# Minibinder swaps against ribosomal protein uL6c

The target was large ribosomal subunit protein uL6c from Guillardia theta.

Target sequence: MSRIGKLPVKFSEKVTMKIDQDNIIVKGPKGELALGLSKNINITIENNTLFVKPVTKEPQVLKLFGTYRAIINNMVVGVTKGFEKRLELQGVGYRAQLQGKDLSLSVGYSHPVVIKAPTGINIAVENNTIVIISGISKELVGQIASNIRSIKPPEPYKGKGIRYVGEFVRKKAGKAGKK

Starting minibinder: MTIEEYEERIKKGATSPIKILNLIVRFEDEAKNMSQEEKEKVGKLFRKYIEILDEEEKEALLDIVELIVKKQ

The predicted pose of the binder on its target:
Amino acid sequence: MSRIGKLPVKFSEKVTMKIDQDNIIVKGPKGELALGLSKNINITIENNTLFVKPVTKEPQVLKLFGTYRAIINNMVVGVTKGFEKRLELQGVGYRAQLQGKDLSLSVGYSHPVVIKAPTGINIAVENNTIVIISGISKELVGQIASNIRSIKPPEPYKGKGIRYVGEFVRKKAGKAGKK
Amino acid sequence: MTIEEYEERIKKGATSPIKILNLIVRFEDEAKNMSQEEKEKVGKLFRKYIEILDEEEKEALLDIVELIVKKQ
């Protein structure tokens, strides 16, 4: 049994995969993603299982086929379960609200900051303080979450700002006058 | 695409394996019509701007770019 036999991408019947002109299209309940196919790899699909095979045995191509398998697996997860990041607003008067599909943040600036949700991203808000970014692209969800955090990063004294839920924020709050 | 267009798109997709792979696939096709100097310039842009966090994925993608540059 070769290592290649251990590396297929299995996918549920809810997922459709199609190869179209050197692209693979992965479609599922949450949407559709596409990926370009290098001429250095070959893809076959059988019985809800996708196999990626290197065209040559060159070390660069062997590394590439493993990378392709990992990316395609993330695409399958994305179109079925999706990816999610959670942010929280910390600070008195700081709040998040939706304007349609877009996010409006009140975080101490003279005007609210509006963040447009790009295609494939859903933004939800809980209790006006938790922002939930979800979508089928792992990378896009991460990028949007990072962009939102960067609007008002946690400051070092009271930790006011936007952080990932569970993120450690170093505080410089002095011991004088407070316990 | 021009070398300037490669630079712009690599920078925009610098953290995305999908976007970088898509650009590499396009480079595979277009390299047939490039001079060695042009291929080397595009290869340097990938090396300069890829910001993929997974070091093994980054190395794998850059290794393929180098293979395209050397192919003749």

All structures and effects on binding described here were computed, and none was tested experimentally.

## Binder helix 2 and the loops

Step 1 combined L21M, E28D and D29Q, and ranked about level with the start. M21 kept leucine's contacts with target L35 and Y68 and added L64. D28 traded hydrogen bonds along the target's S38–N40 loop for a salt bridge to its K39, while position 29 gave up that same bridge. Gains and losses may have cancelled, and the swaps were dropped.

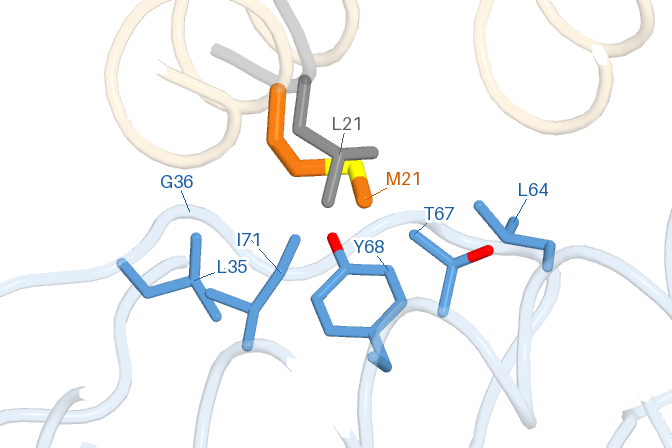
L21M, with the old side chain gray and the new one orange, beside target L35, L64 and Y68 in blue. In every panel, a dashed line is a polar contact in that particular model; a bond that most other predictions lack is treated as absent in the text.

Step 2, I50M, left the ranking essentially unchanged and was not kept. Neither side chain made lasting contact with the target from this loop.

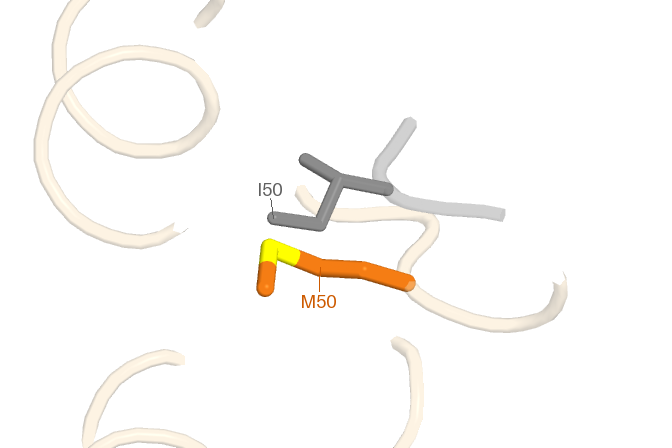
I50M, with no target residue near enough to draw.

With S16D alone, step 3 ranked higher and became the parent sequence, the base for further swaps. Serine had rested against target E139, and aspartate put a like charge beside it. That would normally be repulsive, so the contacts did not explain the gain.

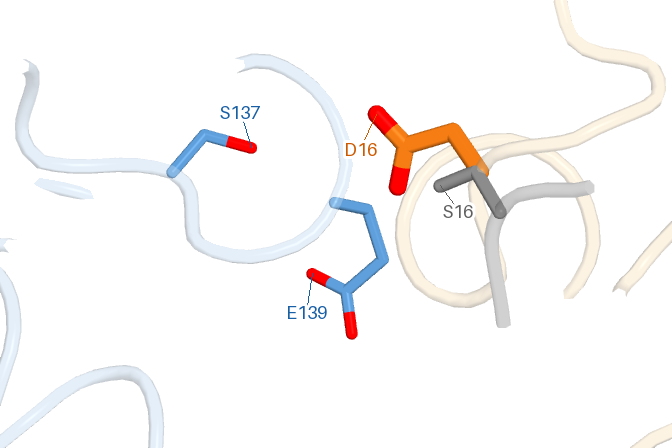
S16D beside target S137 and E139.

Step 4 tried T15S, L21F and N22Y, which ranked far lower and were discarded. The binder could not be placed reliably. In the parent sequence, L21 had sat against target L35 and Y68, and N22 had hydrogen-bonded to the backbone of target G36. Two aromatic rings may have been too bulky there.

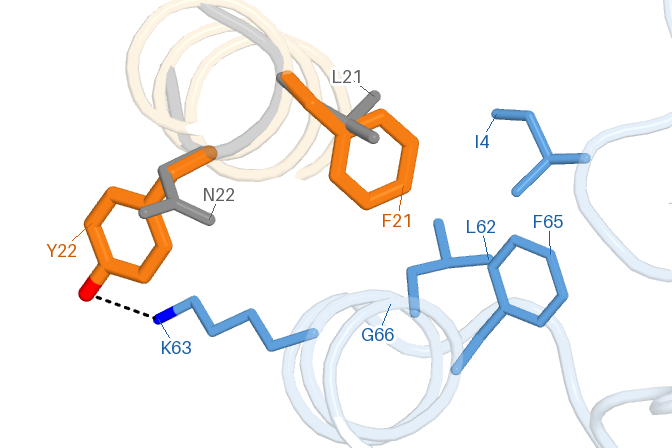
L21F and N22Y near target L62, K63 and F65, with the old binder overlaid on the new pose.

T15L, P17S, E28M and I50S ranked slightly higher in step 5 and were carried forward. The binder shifted, with L15 meeting target Q143 and S17 staying against target E139. M28 exchanged glutamate's hydrogen bonds for packing against target N40, Q60 and L64, a plausible fit for a flexible, nonpolar side chain. Binder D54 also gained a salt bridge to target K138. No single swap could be credited.

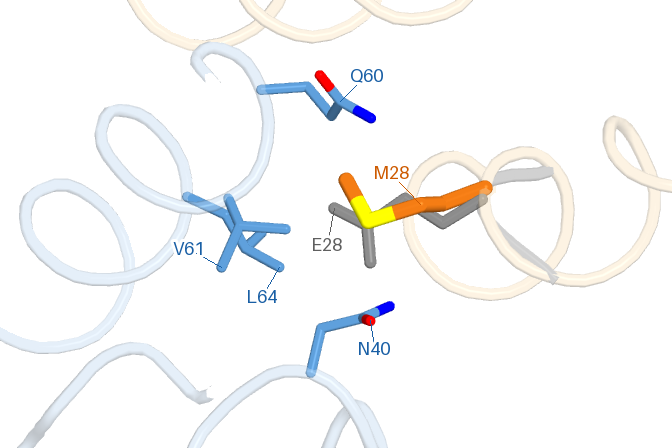
E28M near target N40, Q60 and L64, with the old binder overlaid on the new pose.

## The face formed by binder helices 2 and 4

Step 6 introduced K12A, E57I and A60G, ranked slightly higher and became the parent sequence. E57 had sat near the like charge of target E139, whereas I57 lay against target A70 and I71. Replacing repulsion with hydrophobic contact may have helped, although that swap was not isolated. Positions 12 and 60 made little or no contact before or after. Binder S17 gained contact with target I71 and a hydrogen bond to target E139.

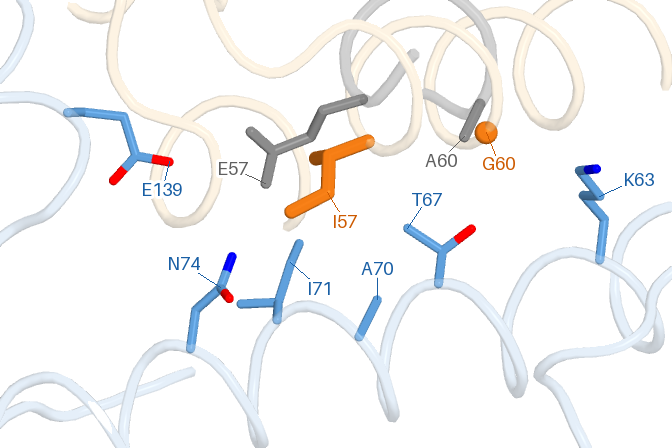
E57I and A60G with target T67, A70, I71 and E139.

In step 7, D16S, M28E, L61F and L62Q ranked lower and were dropped. E28 recovered its hydrogen bonds, F61 reached target I71, and Q62 stayed off the interface. However, the pose shifted, separating binder L21 from target I71 and binder V25 from target Y68. Those losses, or undoing the favorable S16D, could have outweighed the new contacts.

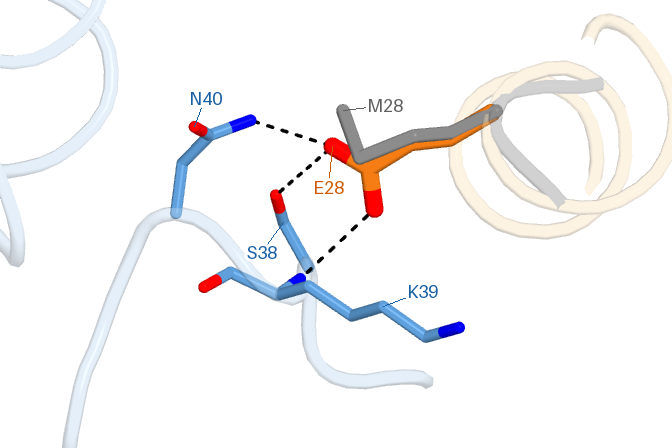
M28E by target S38, K39 and N40, with the old binder overlaid on the new pose.

Step 8, made of S17T, V25I and D54Q, ranked far lower. T17 kept touching target I71 and E139 but lacked serine's hydrogen bond, and I25 added contact with target G36. Neutral Q54 lost the salt bridge to target K138, while binder I18 and L21 came away from target L35 and Y68, respectively. Both polar and hydrophobic losses may have mattered, and the parent sequence stood.

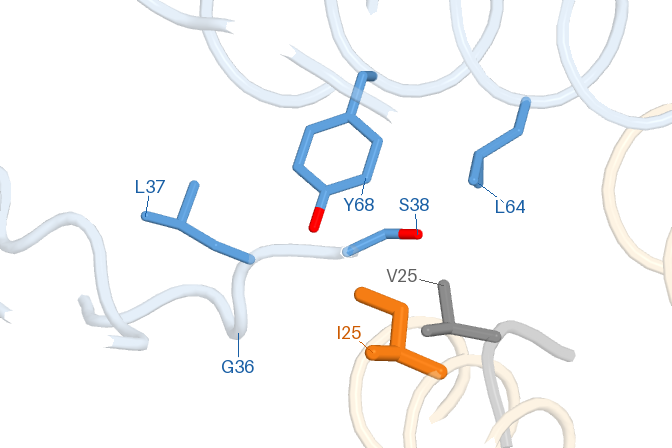
V25I among target G36, S38 and Y68.

For step 9 the swaps were L15K, S17P and G60V, which ranked slightly lower and were not kept. K15 added a hydrogen bond to target N147, but proline, having no hydrogen-bond donor, lost the bond to target E139, along with the contact with target I71. V60 only grazed the target, as glycine had, so its extra bulk apparently bought little.

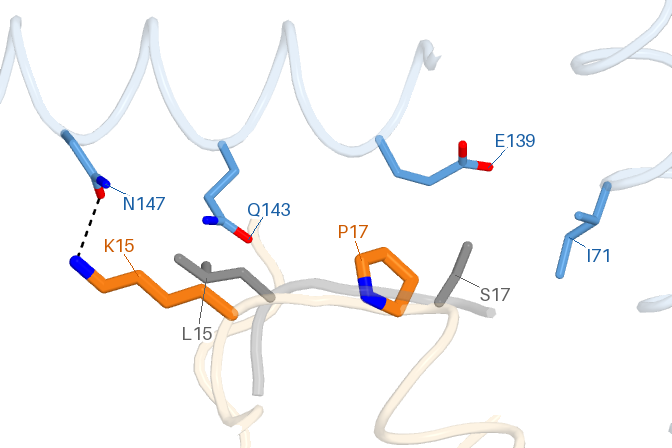
L15K and S17P with target I71, E139, Q143 and N147.

Step 10 brought in I18E, L21M and I64S, ranked far lower and was discarded. I18 had nestled against target L35 and M75; glutamate lost M75 and brought a like charge near target E139. S64 hydrogen-bonded to the backbone of target Q60 but gave up packing against target K63, L64 and T67. M21 widened its contacts and had been part of the neutral step 1, so polar side chains at two hydrophobic positions seemed the likelier cause.

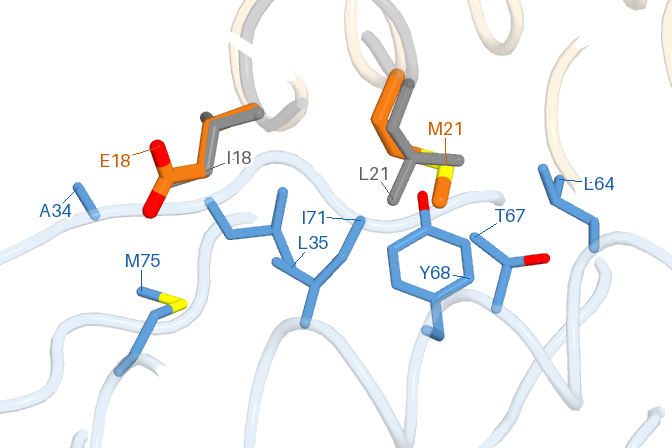
L21M and I18E with target L35, Y68, I71 and M75.

## The binder's loops and neighboring helix positions

K32P, S35T and I52G made up step 11, which ranked higher and became the parent sequence. P32 removed a positive charge near target K39, T35 stayed out of contact, and G52 only brushed target E139. Nearby, binder D54 gained packing against target K138 and a backbone hydrogen bond to target E139, while binder D16 no longer sat close to that glutamate. Less repulsion and a more flexible loop were both plausible explanations.

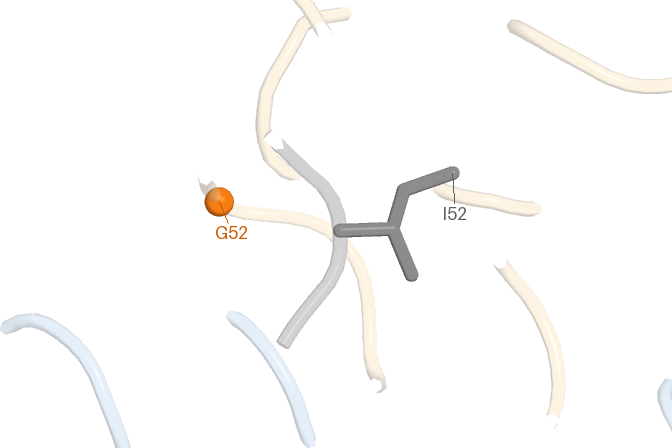
I52G, with no target residue within drawing distance.

Step 12 tested N33G, E51Q, I64V and K71S, and the result ranked slightly lower. Positions 33 and 51 had no lasting contacts either way. The smaller V64 no longer reached target T67, S71 lost lysine's salt bridge to target E58, and binder D54 lost its backbone hydrogen bond. A new bridge from binder D29 to target K39 may have softened the cost, but nothing was carried forward.

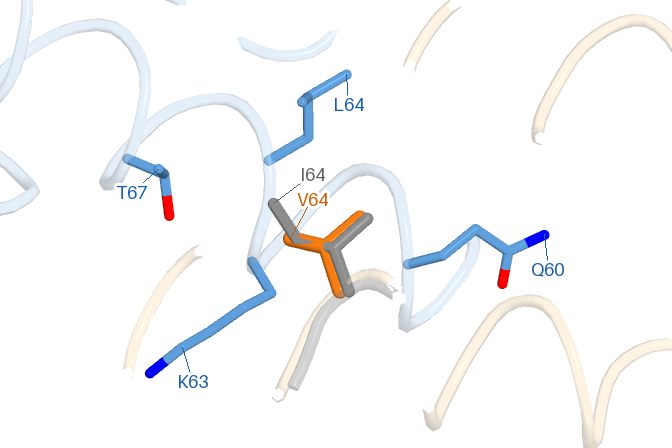
I64V beside target K63, L64 and T67.

With D16N, E59K and K71S, step 13 ranked lower and was set aside. Neither 16 nor 59 held steady contact before or after. S71 again gave up the bridge to target E58, binder D54 lost its backbone hydrogen bond, and binder I57 left target A70. All three swaps altered charge, so the missing bridge was only one candidate cause.

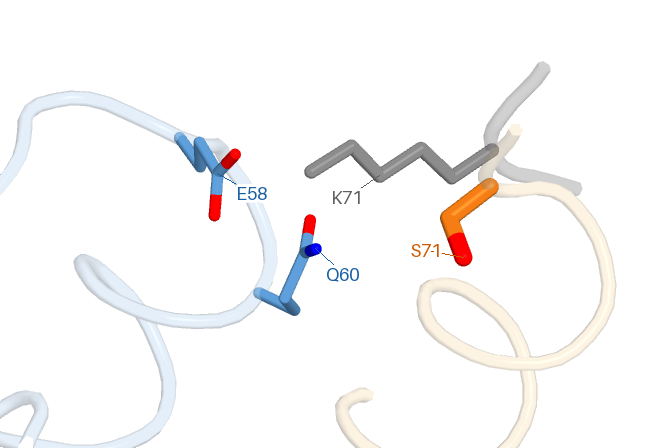
K71S near target E58 and Q60.

Step 14 combined S17A, M28T and I57M and ranked far lower, leaving the parent sequence in place. Alanine lacked the hydroxyl for bonding to target E139, and the shorter T28 lost methionine's reach to target Q60 and L64. M57 kept target I71 but traded A70 for E139. Binder D54 also lost both its salt bridge and its backbone hydrogen bond, suggesting that several anchors weakened together.

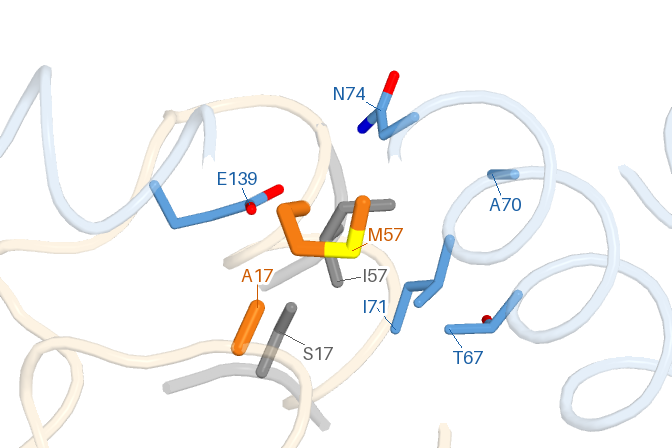
I57M and S17A with target A70, I71 and E139.

L15T, S17K and I64L ranked lower in step 15 and were dropped. T15 hydrogen-bonded to target Q143, and K17 formed a hydrogen bond to target N74 and a salt bridge to target E139. Against that, binder L64 touched target Q60 instead of T67, binder I18 left target L33, and binder D54 lost its backbone hydrogen bond. These mixed changes did not clearly explain the drop.

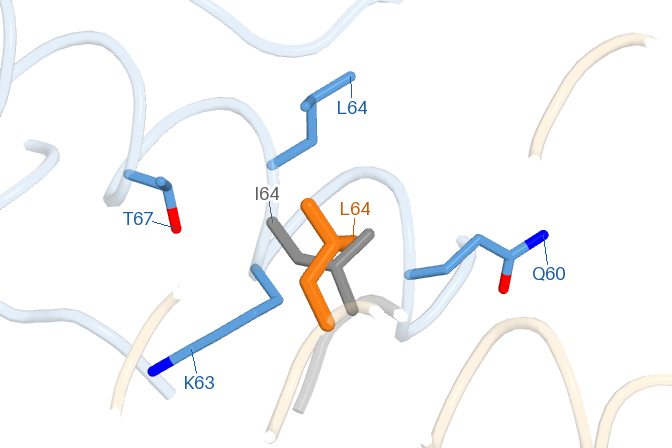
I64L among target Q60, K63, L64 and T67.

## The whole interface

The best design came from step 11 and ranked far higher than the start. It carried K12A, T15L, S16D, P17S, E28M, K32P, S35T, I50S, I52G, E57I and A60G.

Final sequence: MTIEEYEERIKAGALDSIKILNLIVRFMDEAPNMTQEEKEKVGKLFRKYSEGLDEEIKEGLLDIVELIVKKQ

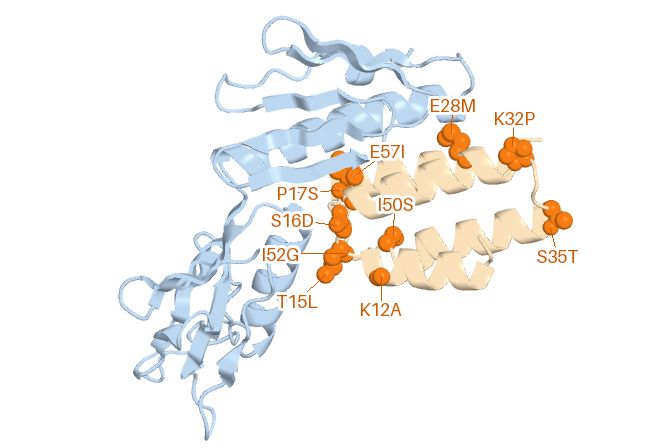
The final complex, with the target pale blue, the binder pale orange and side chains changed from the start as orange spheres.

The predictions favored an aliphatic center. On binder helix 2, I18, L21 and V25 covered target L33, L35, Y68, I71 and M75, while the long M28 reached target Q60 and L64. On binder helix 4, I57, L61 and I64 lay along the target helix from K63 to I71.

Around that center, they favored specific polar partners: a small hydroxyl at binder 17 for target E139, an amide at 22 for the target's G36 backbone, acids at 54 and 63 for target K138 and K63, and lysine at 71 for target E58. Aspartate at binder 16 was the only improvement isolated by a single swap, so the other preferences remained inferences from contacts and grouped swaps.

The predictions disfavored combinations that put aromatic rings at binder 21 and 22, made 18 and 64 polar, or loosened the hold of binder D54 on target K138 and E139. Extra hydrogen bonds at the rim were no guarantee of better predicted binding.